Designing a nanobody against a Streptomyces tetratricopeptide repeat protein

The target is a tetratricopeptide repeat protein from Streptomyces, possibly a single domain of it: MQASPPARRGLAVGALTARAHGVRRADRVLGADHPDTLDSCNNLAVAYKSAGDLVRAVPLYERTLEDCERVLSPGHPATALVRVNLEQARSTQCFGVYWPSARG

The starting nanobody, numbered sequentially along its chain, is: EVQLLESGGGLVQPGGSLRLSCAASGRTSSIKLMGWFRQAPGKGREFVATIADVGDITYYGDSVKGRFTISRDNSKNTAYLQMNSLRAEDTAVYYCAAATNYGIRLDRESFYDYWGQGTQVTVSS

Structure prediction before any mutation:
Amino acid sequence: MQASPPARRGLAVGALTARAHGVRRADRVLGADHPDTLDSCNNLAVAYKSAGDLVRAVPLYERTLEDCERVLSPGHPATALVRVNLEQARSTQCFGVYWPSARG
Amino acid sequence: EVQLLESGGGLVQPGGSLRLSCAASGRTSSIKLMGWFRQAPGKGREFVATIADVGDITYYGDSVKGRFTISRDNSKNTAYLQMNSLRAEDTAVYYCAAATNYGIRLDRESFYDYWGQGTQVTVSS
């Protein structure tokens, strides 16, 4: 409900906090390798991407993809879709980065 | 918004075939997956099949794998479900569903953001 406040924290924190809780809950109840836990991780990465936080989204997609490849196999349809998510997030990140050497 | 309109349902004999269509309209560029669920009388919704807009990526429920084929024509924003070797237990209302993100639990109702009103398929002698 909160509009984008000057601090940029209210809206993004509330929605992302709920999804981060979902990831921790799935991990605690089902385990880190459970498909529902992986789904929660992917959903959190989607939420970061939707909020424009590619700095958090990309590494989370990367970890999720690695886990999917191990747990579901590289050829599983869900693994392929996470790979597409990652590729799209990386593409947006590259085109969105204007500043020289933000990595320095 | 996205609207989904199913067609192609009807009455068919056991062993027969039927093809369902789901035409999407509205903000169709947001659609990443289109799929089908079904609901038999007195039962919950069961995942049938889904197809992504890229990579020829498909996923099928165990009860229909090998008998049903999902396909998609992105230029028409339409998904198709070819149902072969139909059985009495395939009798259900078939719902088209669409998702705006790629996900992992492709068989889960909550993954899909938009739903059609359903089309009846009846397999009877």

All structures and effects on binding described here come from computation rather than measurement.

Under the binder mutation I104V, predicted binding to the target is improved. Ile104, in CDR3, lies against the target's Leu38, Asp39, Asn42, Cys68, Ala78 and Val82, and its backbone hydrogen-bonds to Asp39. Valine, one carbon shorter, gives up Cys68 and Val82 but keeps the rest. The smaller side chain may let the loop settle more comfortably against the target's helices. This variant becomes the reference, the best design so far, on which further mutations are made.

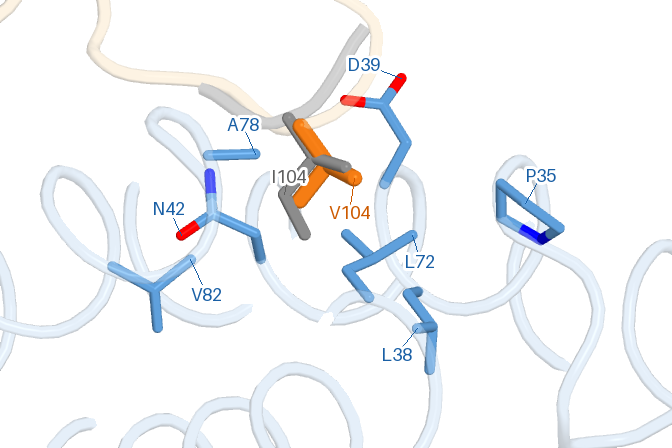
I104V, with the old side chain in gray, the new one in orange, and target residues including Leu38, Asp39, Asn42 and Val82 in blue. Dashes in these pictures mark polar contacts in a single prediction; some don't hold up in repeat predictions, and the text doesn't count them.

Next comes the Y59V, N101G and R108Y variant, whose predicted binding is weaker than that of the reference. In CDR2, Val59 touches the target's Pro77 as tyrosine did, while in CDR3, Gly101 loses only a glancing contact with the target's Val46. Tyr108 trades a salt bridge with the target's Asp36 for a hydrogen bond and packing, and the binder's Leu106 slips off Pro77. Losing the charge pair is a plausible cost, though the three effects cannot be separated.

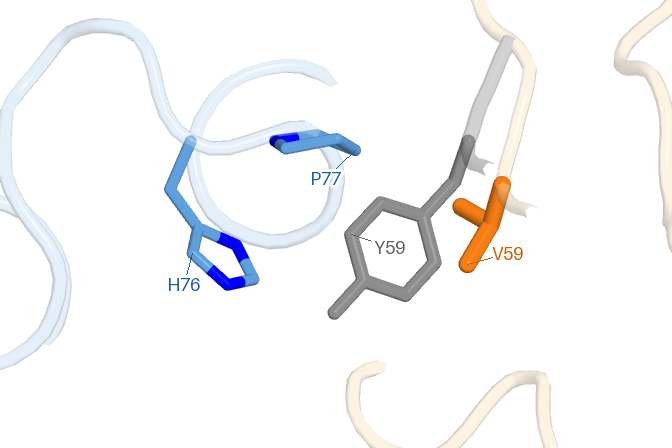
Y59V beside the target's His76 and Pro77.

The A52M, V104I and L106A variant, set against the reference, is predicted to be a far weaker binder. No reliable bound arrangement emerges, so only the old contacts offer clues. The binder's Ala52, in CDR2, just grazes the target's Leu81 and may have little room to become methionine. Leu106 covers the target's Pro77 and Leu81, a nonpolar surface that alanine could hardly span, and position 104 regains its extra bulk.

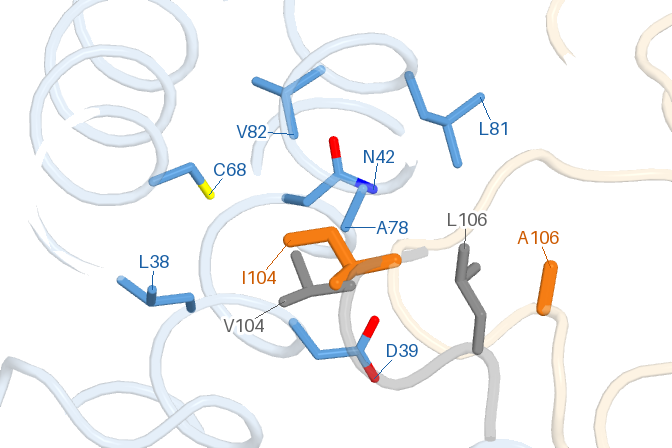
V104I and L106A with target residues including Leu38, Asp39, Ala78 and Leu81.

In the model, Y59V with G103L appears to compromise binding severely, again leaving no dependable complex. The binder's Gly103 passes close to the target's Asp39, Asn42, Ala78 and Leu81, where a leucine could be hard to accommodate. Val59 has already appeared in a variant that stayed docked, which casts more suspicion on Leu103 without proving the case.

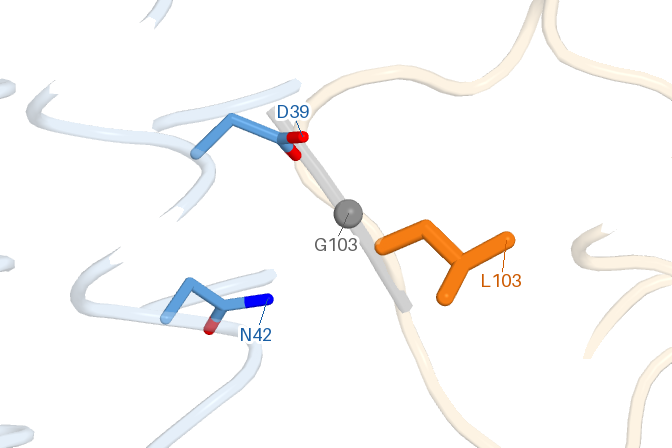
G103L near the target's Asp39 and Asn42.

With G103A alone, predicted binding is impaired. Ala103 still only brushes the target, but contacts shift around it: the binder's Leu33, in CDR1, loses the target's Leu81, and Val104 exchanges the target's Ala78 for Cys68. Since even a methyl group is costly, this position probably needs glycine's small size or its backbone freedom.

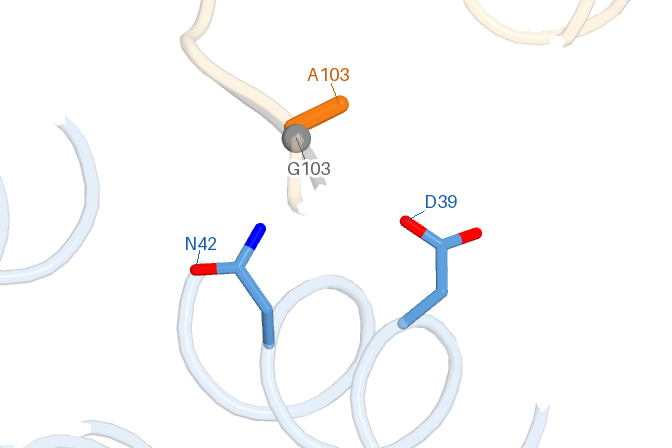
G103A near the target's Asp39 and Asn42.

For the D53S, Y102R and R105I variant, predicted binding is stronger than that of the reference. Position 53 of the binder makes no lasting contact either way. Arg102 keeps tyrosine's packing on the target's Leu81, Val84 and Asn85 and its backbone hydrogen bond to Asn42, while adding hydrogen bonds to Asn85 and Gln88. Arginine suits such a mixed surface, having a nonpolar stem and a tip rich in hydrogen-bond donors. Ile105 rests on the target's Asp36 and Asp39, giving up a salt bridge to the former and a backbone hydrogen bond to the latter. All three mutations enter the reference, their individual shares unresolved.

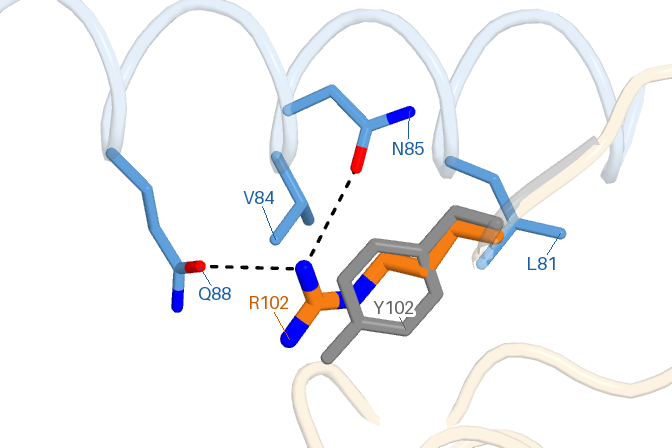
Y102R with the target's Leu81, Val84, Asn85 and Gln88.

The N101L variant is expected to bind far more weakly than this new reference. Leucine turns a marginal contact with the target's Val46 into real packing, and the binder's Leu106 gains the target's Ala78. However, the binder's Val104 loses Ala78 and its Val54 leaves the target's Val84. A local hydrophobic gain seems to disturb the wider fit, although these changes hardly explain so large a drop.

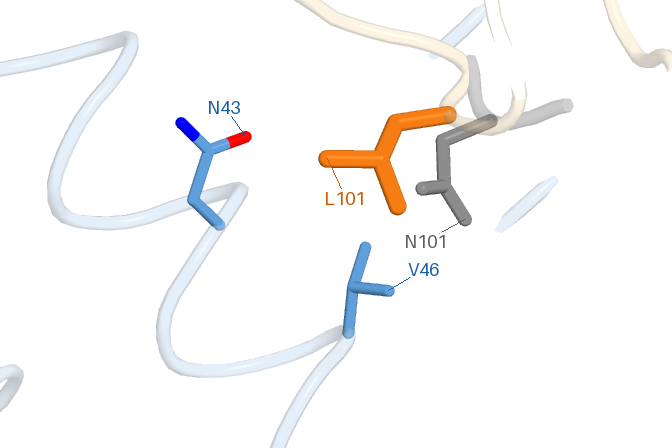
N101L beside the target's Asn43 and Val46.

According to the calculation, V104I appears to reduce binding sharply. Isoleucine keeps valine's contacts and reaches the target's Val82, and the binder's Leu106 regains the target's Pro77. Meanwhile, the binder's Arg102 comes away from the target's Leu81 and Val84. Extra bulk at one point in the loop may lift a neighbor off the surface.

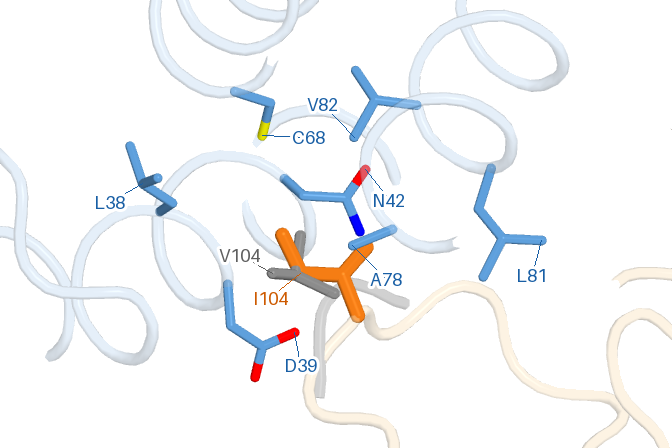
V104I among target residues including Leu38, Asp39, Asn42 and Val82.

Under K32A, T100L and I105R together, predicted binding is greatly impaired. Binder positions 32 and 100 have no persistent target contact before or after. Arg105 recovers its salt bridge to the target's Asp36 and its backbone hydrogen bond to Asp39, but the binder's Arg102 stops packing on the target's Asn85, and Val104 on Asn42. The restored charge pair does not rescue the combination, and the two noncontacting mutations may act through loop shape.

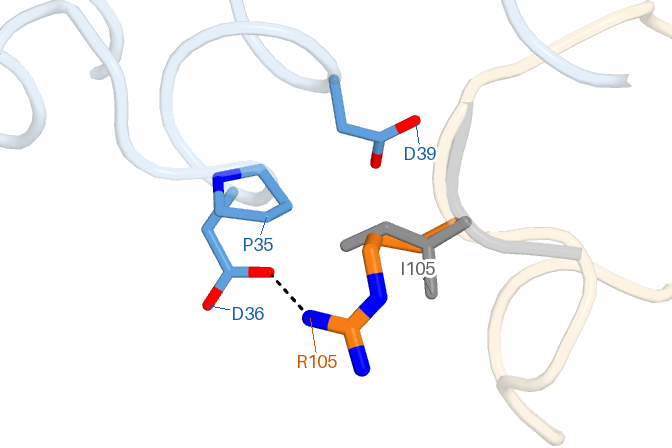
I105R with the target's Pro35, Asp36 and Asp39.

The variant assessed next carries L33D, R102Y and V104I, and its computed binding is weaker than the reference's. The nanobody shifts on the target. Asp33 loses leucine's contact with the target's Leu81, a poor partner for a carboxylate. Tyr102 abandons arginine's hydrogen bonds and lies on the target's Val46 instead, while Ile104 leaves the target's Leu38 and reaches Leu81 and Val82. The binder's Ala52 and Tyr59 also move onto Leu81, but the rearrangement apparently fails to repay the losses.

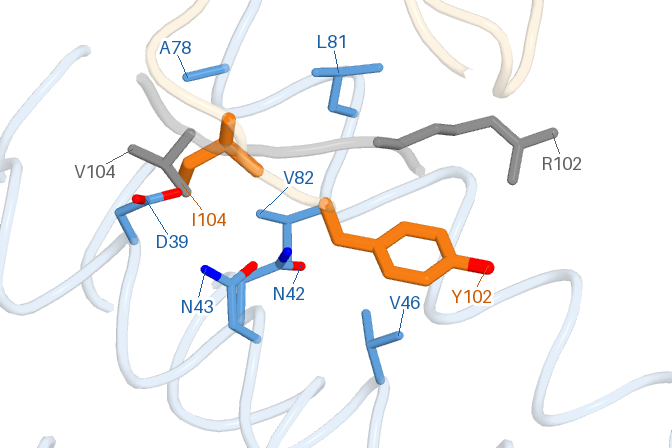
V104I and R102Y with target residues including Asp39, Asn42, Val46 and Leu81.

Compared with the reference, the G55R variant is predicted to be a roughly equivalent binder. Gly55, in CDR2, has no stable contact, whereas arginine lies on the target's Val84 and forms a salt bridge with Glu87. The cost of ordering and partly desolvating a long charged side chain may cancel the gain. The reference stays unchanged.

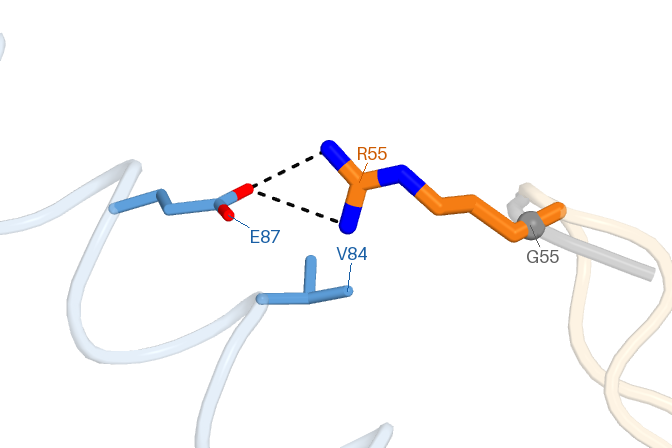
G55R with the target's Val84 and Glu87.

In the model, L33P, V104G and L106E together appear to damage binding heavily, and no trustworthy docking is found. Both replaced leucines had rested on the target's Leu81, and glutamate brings a charge to that nonpolar patch. Proline may distort CDR1, while glycine removes the side chain that sat against the target's Leu38 and Ala78. Any of these could contribute.

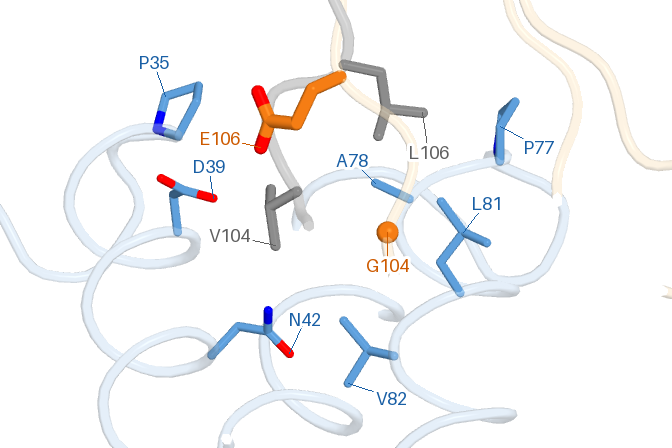
V104G and L106E, overlaid on the earlier design's pose, with target residues including Asp39, Pro77, Ala78 and Leu81.

With R102Y alone, predicted binding is strongly impaired. Tyrosine still packs on the target's Leu81, Val84 and Asn85, but the hydrogen bonds to Asn85 and Gln88 disappear. The binder's Leu33 and Val104 also lose the target's Leu81 and Ala78, respectively, and a new salt bridge from its Arg108 to the target's Asp39 does not compensate. This single reversal shows that Arg102 matters in the reference, probably through its polar contacts.

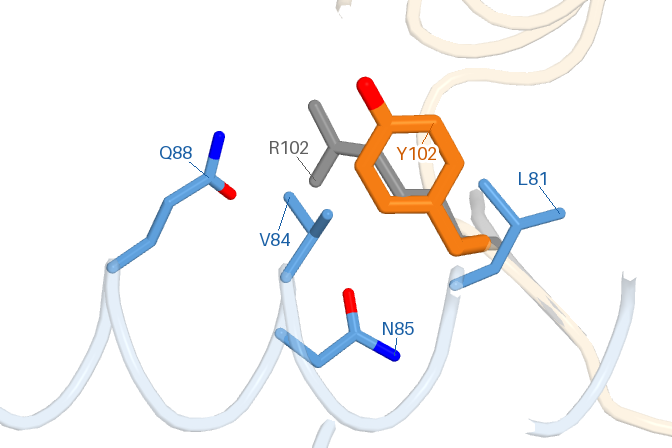
R102Y with the target's Leu81, Val84, Asn85 and Gln88.

For the G55R and L106F variant, predicted binding is stronger than that of the reference. Arg55 again meets the target's Val84 and Glu87. Where Leu106 touched only the target's Leu81, the broader phenylalanine ring covers Pro77, Ala78 and Leu81. Nearby, the binder's Val104 exchanges the target's Asn42 for Pro35, while Val54 and Ile105 release the target's Val84 and Asp36, respectively. Because G55R alone was about neutral, the gain probably comes from Phe106, at least in the presence of Arg55. Both mutations are carried forward.

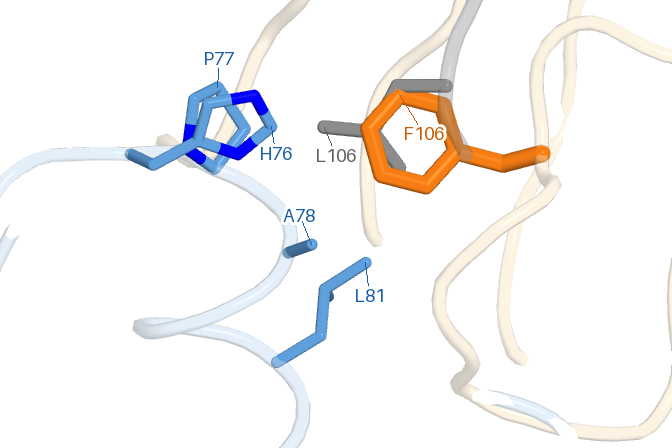
L106F with the target's His76, Pro77, Ala78 and Leu81.

The T100L, R102Y and V104G variant, set against the updated reference, is predicted to bind far more weakly, with no credible complex. The binder's Thr100 had no regular contact to lose. The other mutations remove the arginine that bonds to the target's Asn85 and Gln88 and the valine that packs on Pro35, Leu38, Asp39 and Ala78. Weakening both sites may leave CDR3 with too little hold.

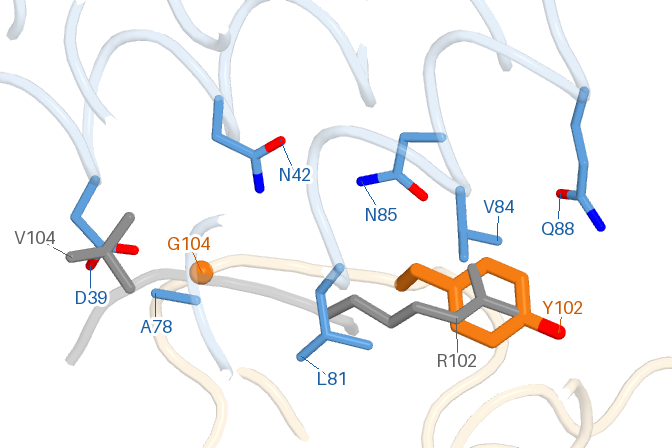
R102Y and V104G with target residues including Asp39, Ala78, Asn85 and Gln88.

By computation, G103E, V104Y and R108K together appear to compromise binding severely. Glu103 gains packing on the target's Leu81 and a hydrogen bond to Asn85, and Lys108 preserves the salt bridge to the target's Asp36. Tyr104 extends to the target's Cys68 and Val82 but loses the backbone hydrogen bond to Asp39. The binder's Arg102 lets go of Asn42 and Leu81 on the target and pairs with Asp39 instead. Enlarging two adjacent residues probably forces the loop out of its favored position.

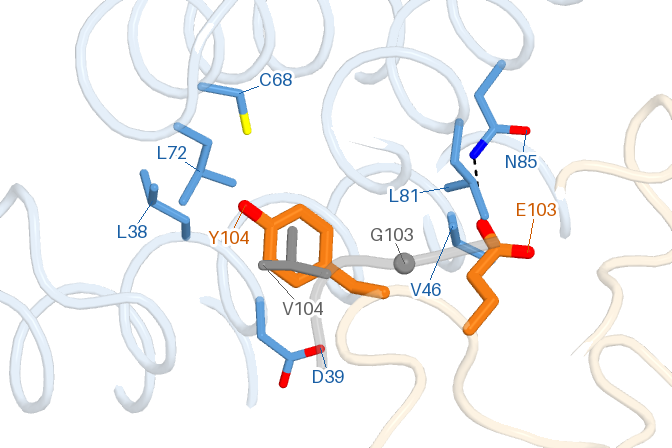
V104Y and G103E with target residues including Leu38, Asp39, Cys68 and Asn85.

Under Y59L, I105Y and F106Y, predicted binding is greatly impaired. Leu59 keeps the target's Pro77 and adds Leu81, and Tyr105 hydrogen-bonds to the target's Asp36. Yet Tyr106 loses Pro77, the binder's Arg108 loses its salt bridge to Asp36, and Val104 loses its backbone hydrogen bond to the target's Asp39. Tyr105 may compete with Arg108 for the same aspartate, though no single mutation can be blamed.

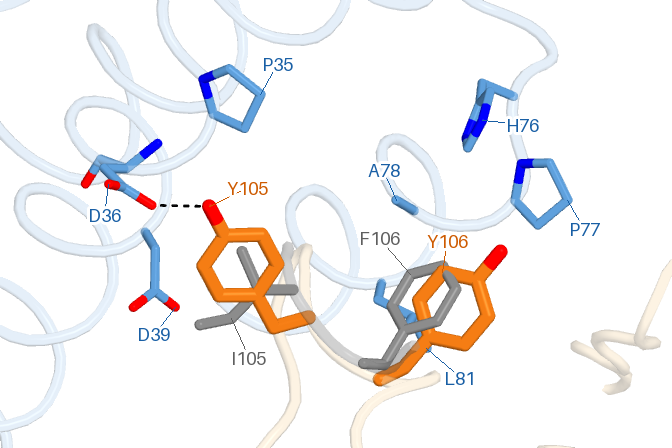
I105Y and F106Y with target residues including Asp36, Asp39, Pro77 and Leu81.

When V104I is assessed in the Phe106 background, its predicted binding is far weaker than that of the reference. Isoleucine gains the target's Asn42 and Val82 and loses Pro35, and the binder's Arg102 once more lifts off the target's Leu81 and Val84. The recurrence supports the inference that this site suits valine's size better.

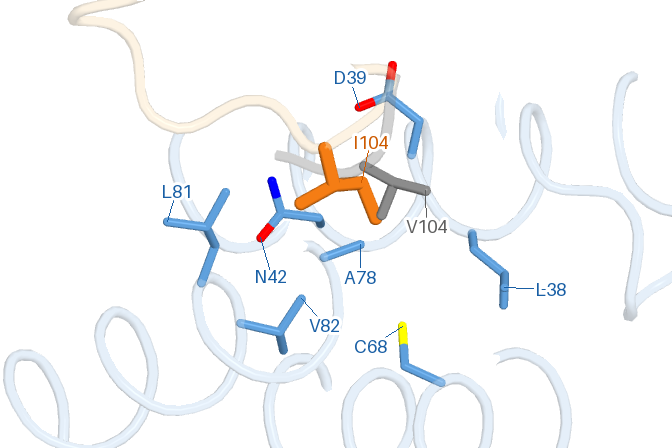
V104I among target residues including Leu38, Asp39, Ala78 and Val82.

The best design overall carries D53S, G55R, Y102R, I104V, R105I and L106F. It has a confidently modelled interface and is predicted to bind far better than the starting nanobody: EVQLLESGGGLVQPGGSLRLSCAASGRTSSIKLMGWFRQAPGKGREFVATIASVRDITYYGDSVKGRFTISRDNSKNTAYLQMNSLRAEDTAVYYCAAATNRGVIFDRESFYDYWGQGTQVTVSS

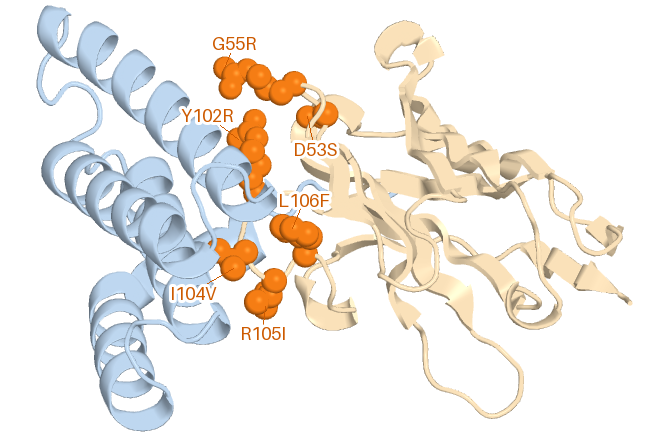
The whole final complex, with the target in pale blue, the binder in pale orange, and side chains that differ from the start as orange spheres.

Against this target, the predictions favor a closely fitted CDR3. Binder position 102 prefers arginine to tyrosine, packing on the target's Leu81 and Val84 while bonding to Asn42, Asn85 and Gln88. Position 103 does best as glycine. Position 104 favors valine, with its side chain against the target's Leu38 and Ala78 and its backbone bonded to Asp39. Position 106 favors a broad nonpolar ring over the target's Pro77, Ala78 and Leu81, a region also covered by the binder's Leu33, Ile57 and Tyr59. Ile105 lies by the target's Asp39, and the binder's Arg108 and Arg55 pair with the target's Asp36 and Glu87, although the evidence that these three residues are needed is weaker.

The predictions disfavor leucine at binder position 101, a side chain at 103 and anything bulkier than valine at 104. Combinations that strip nonpolar cover from the target's Leu81 also fare poorly. An added contact is worth seeking mainly where the rest of the loop can stay seated.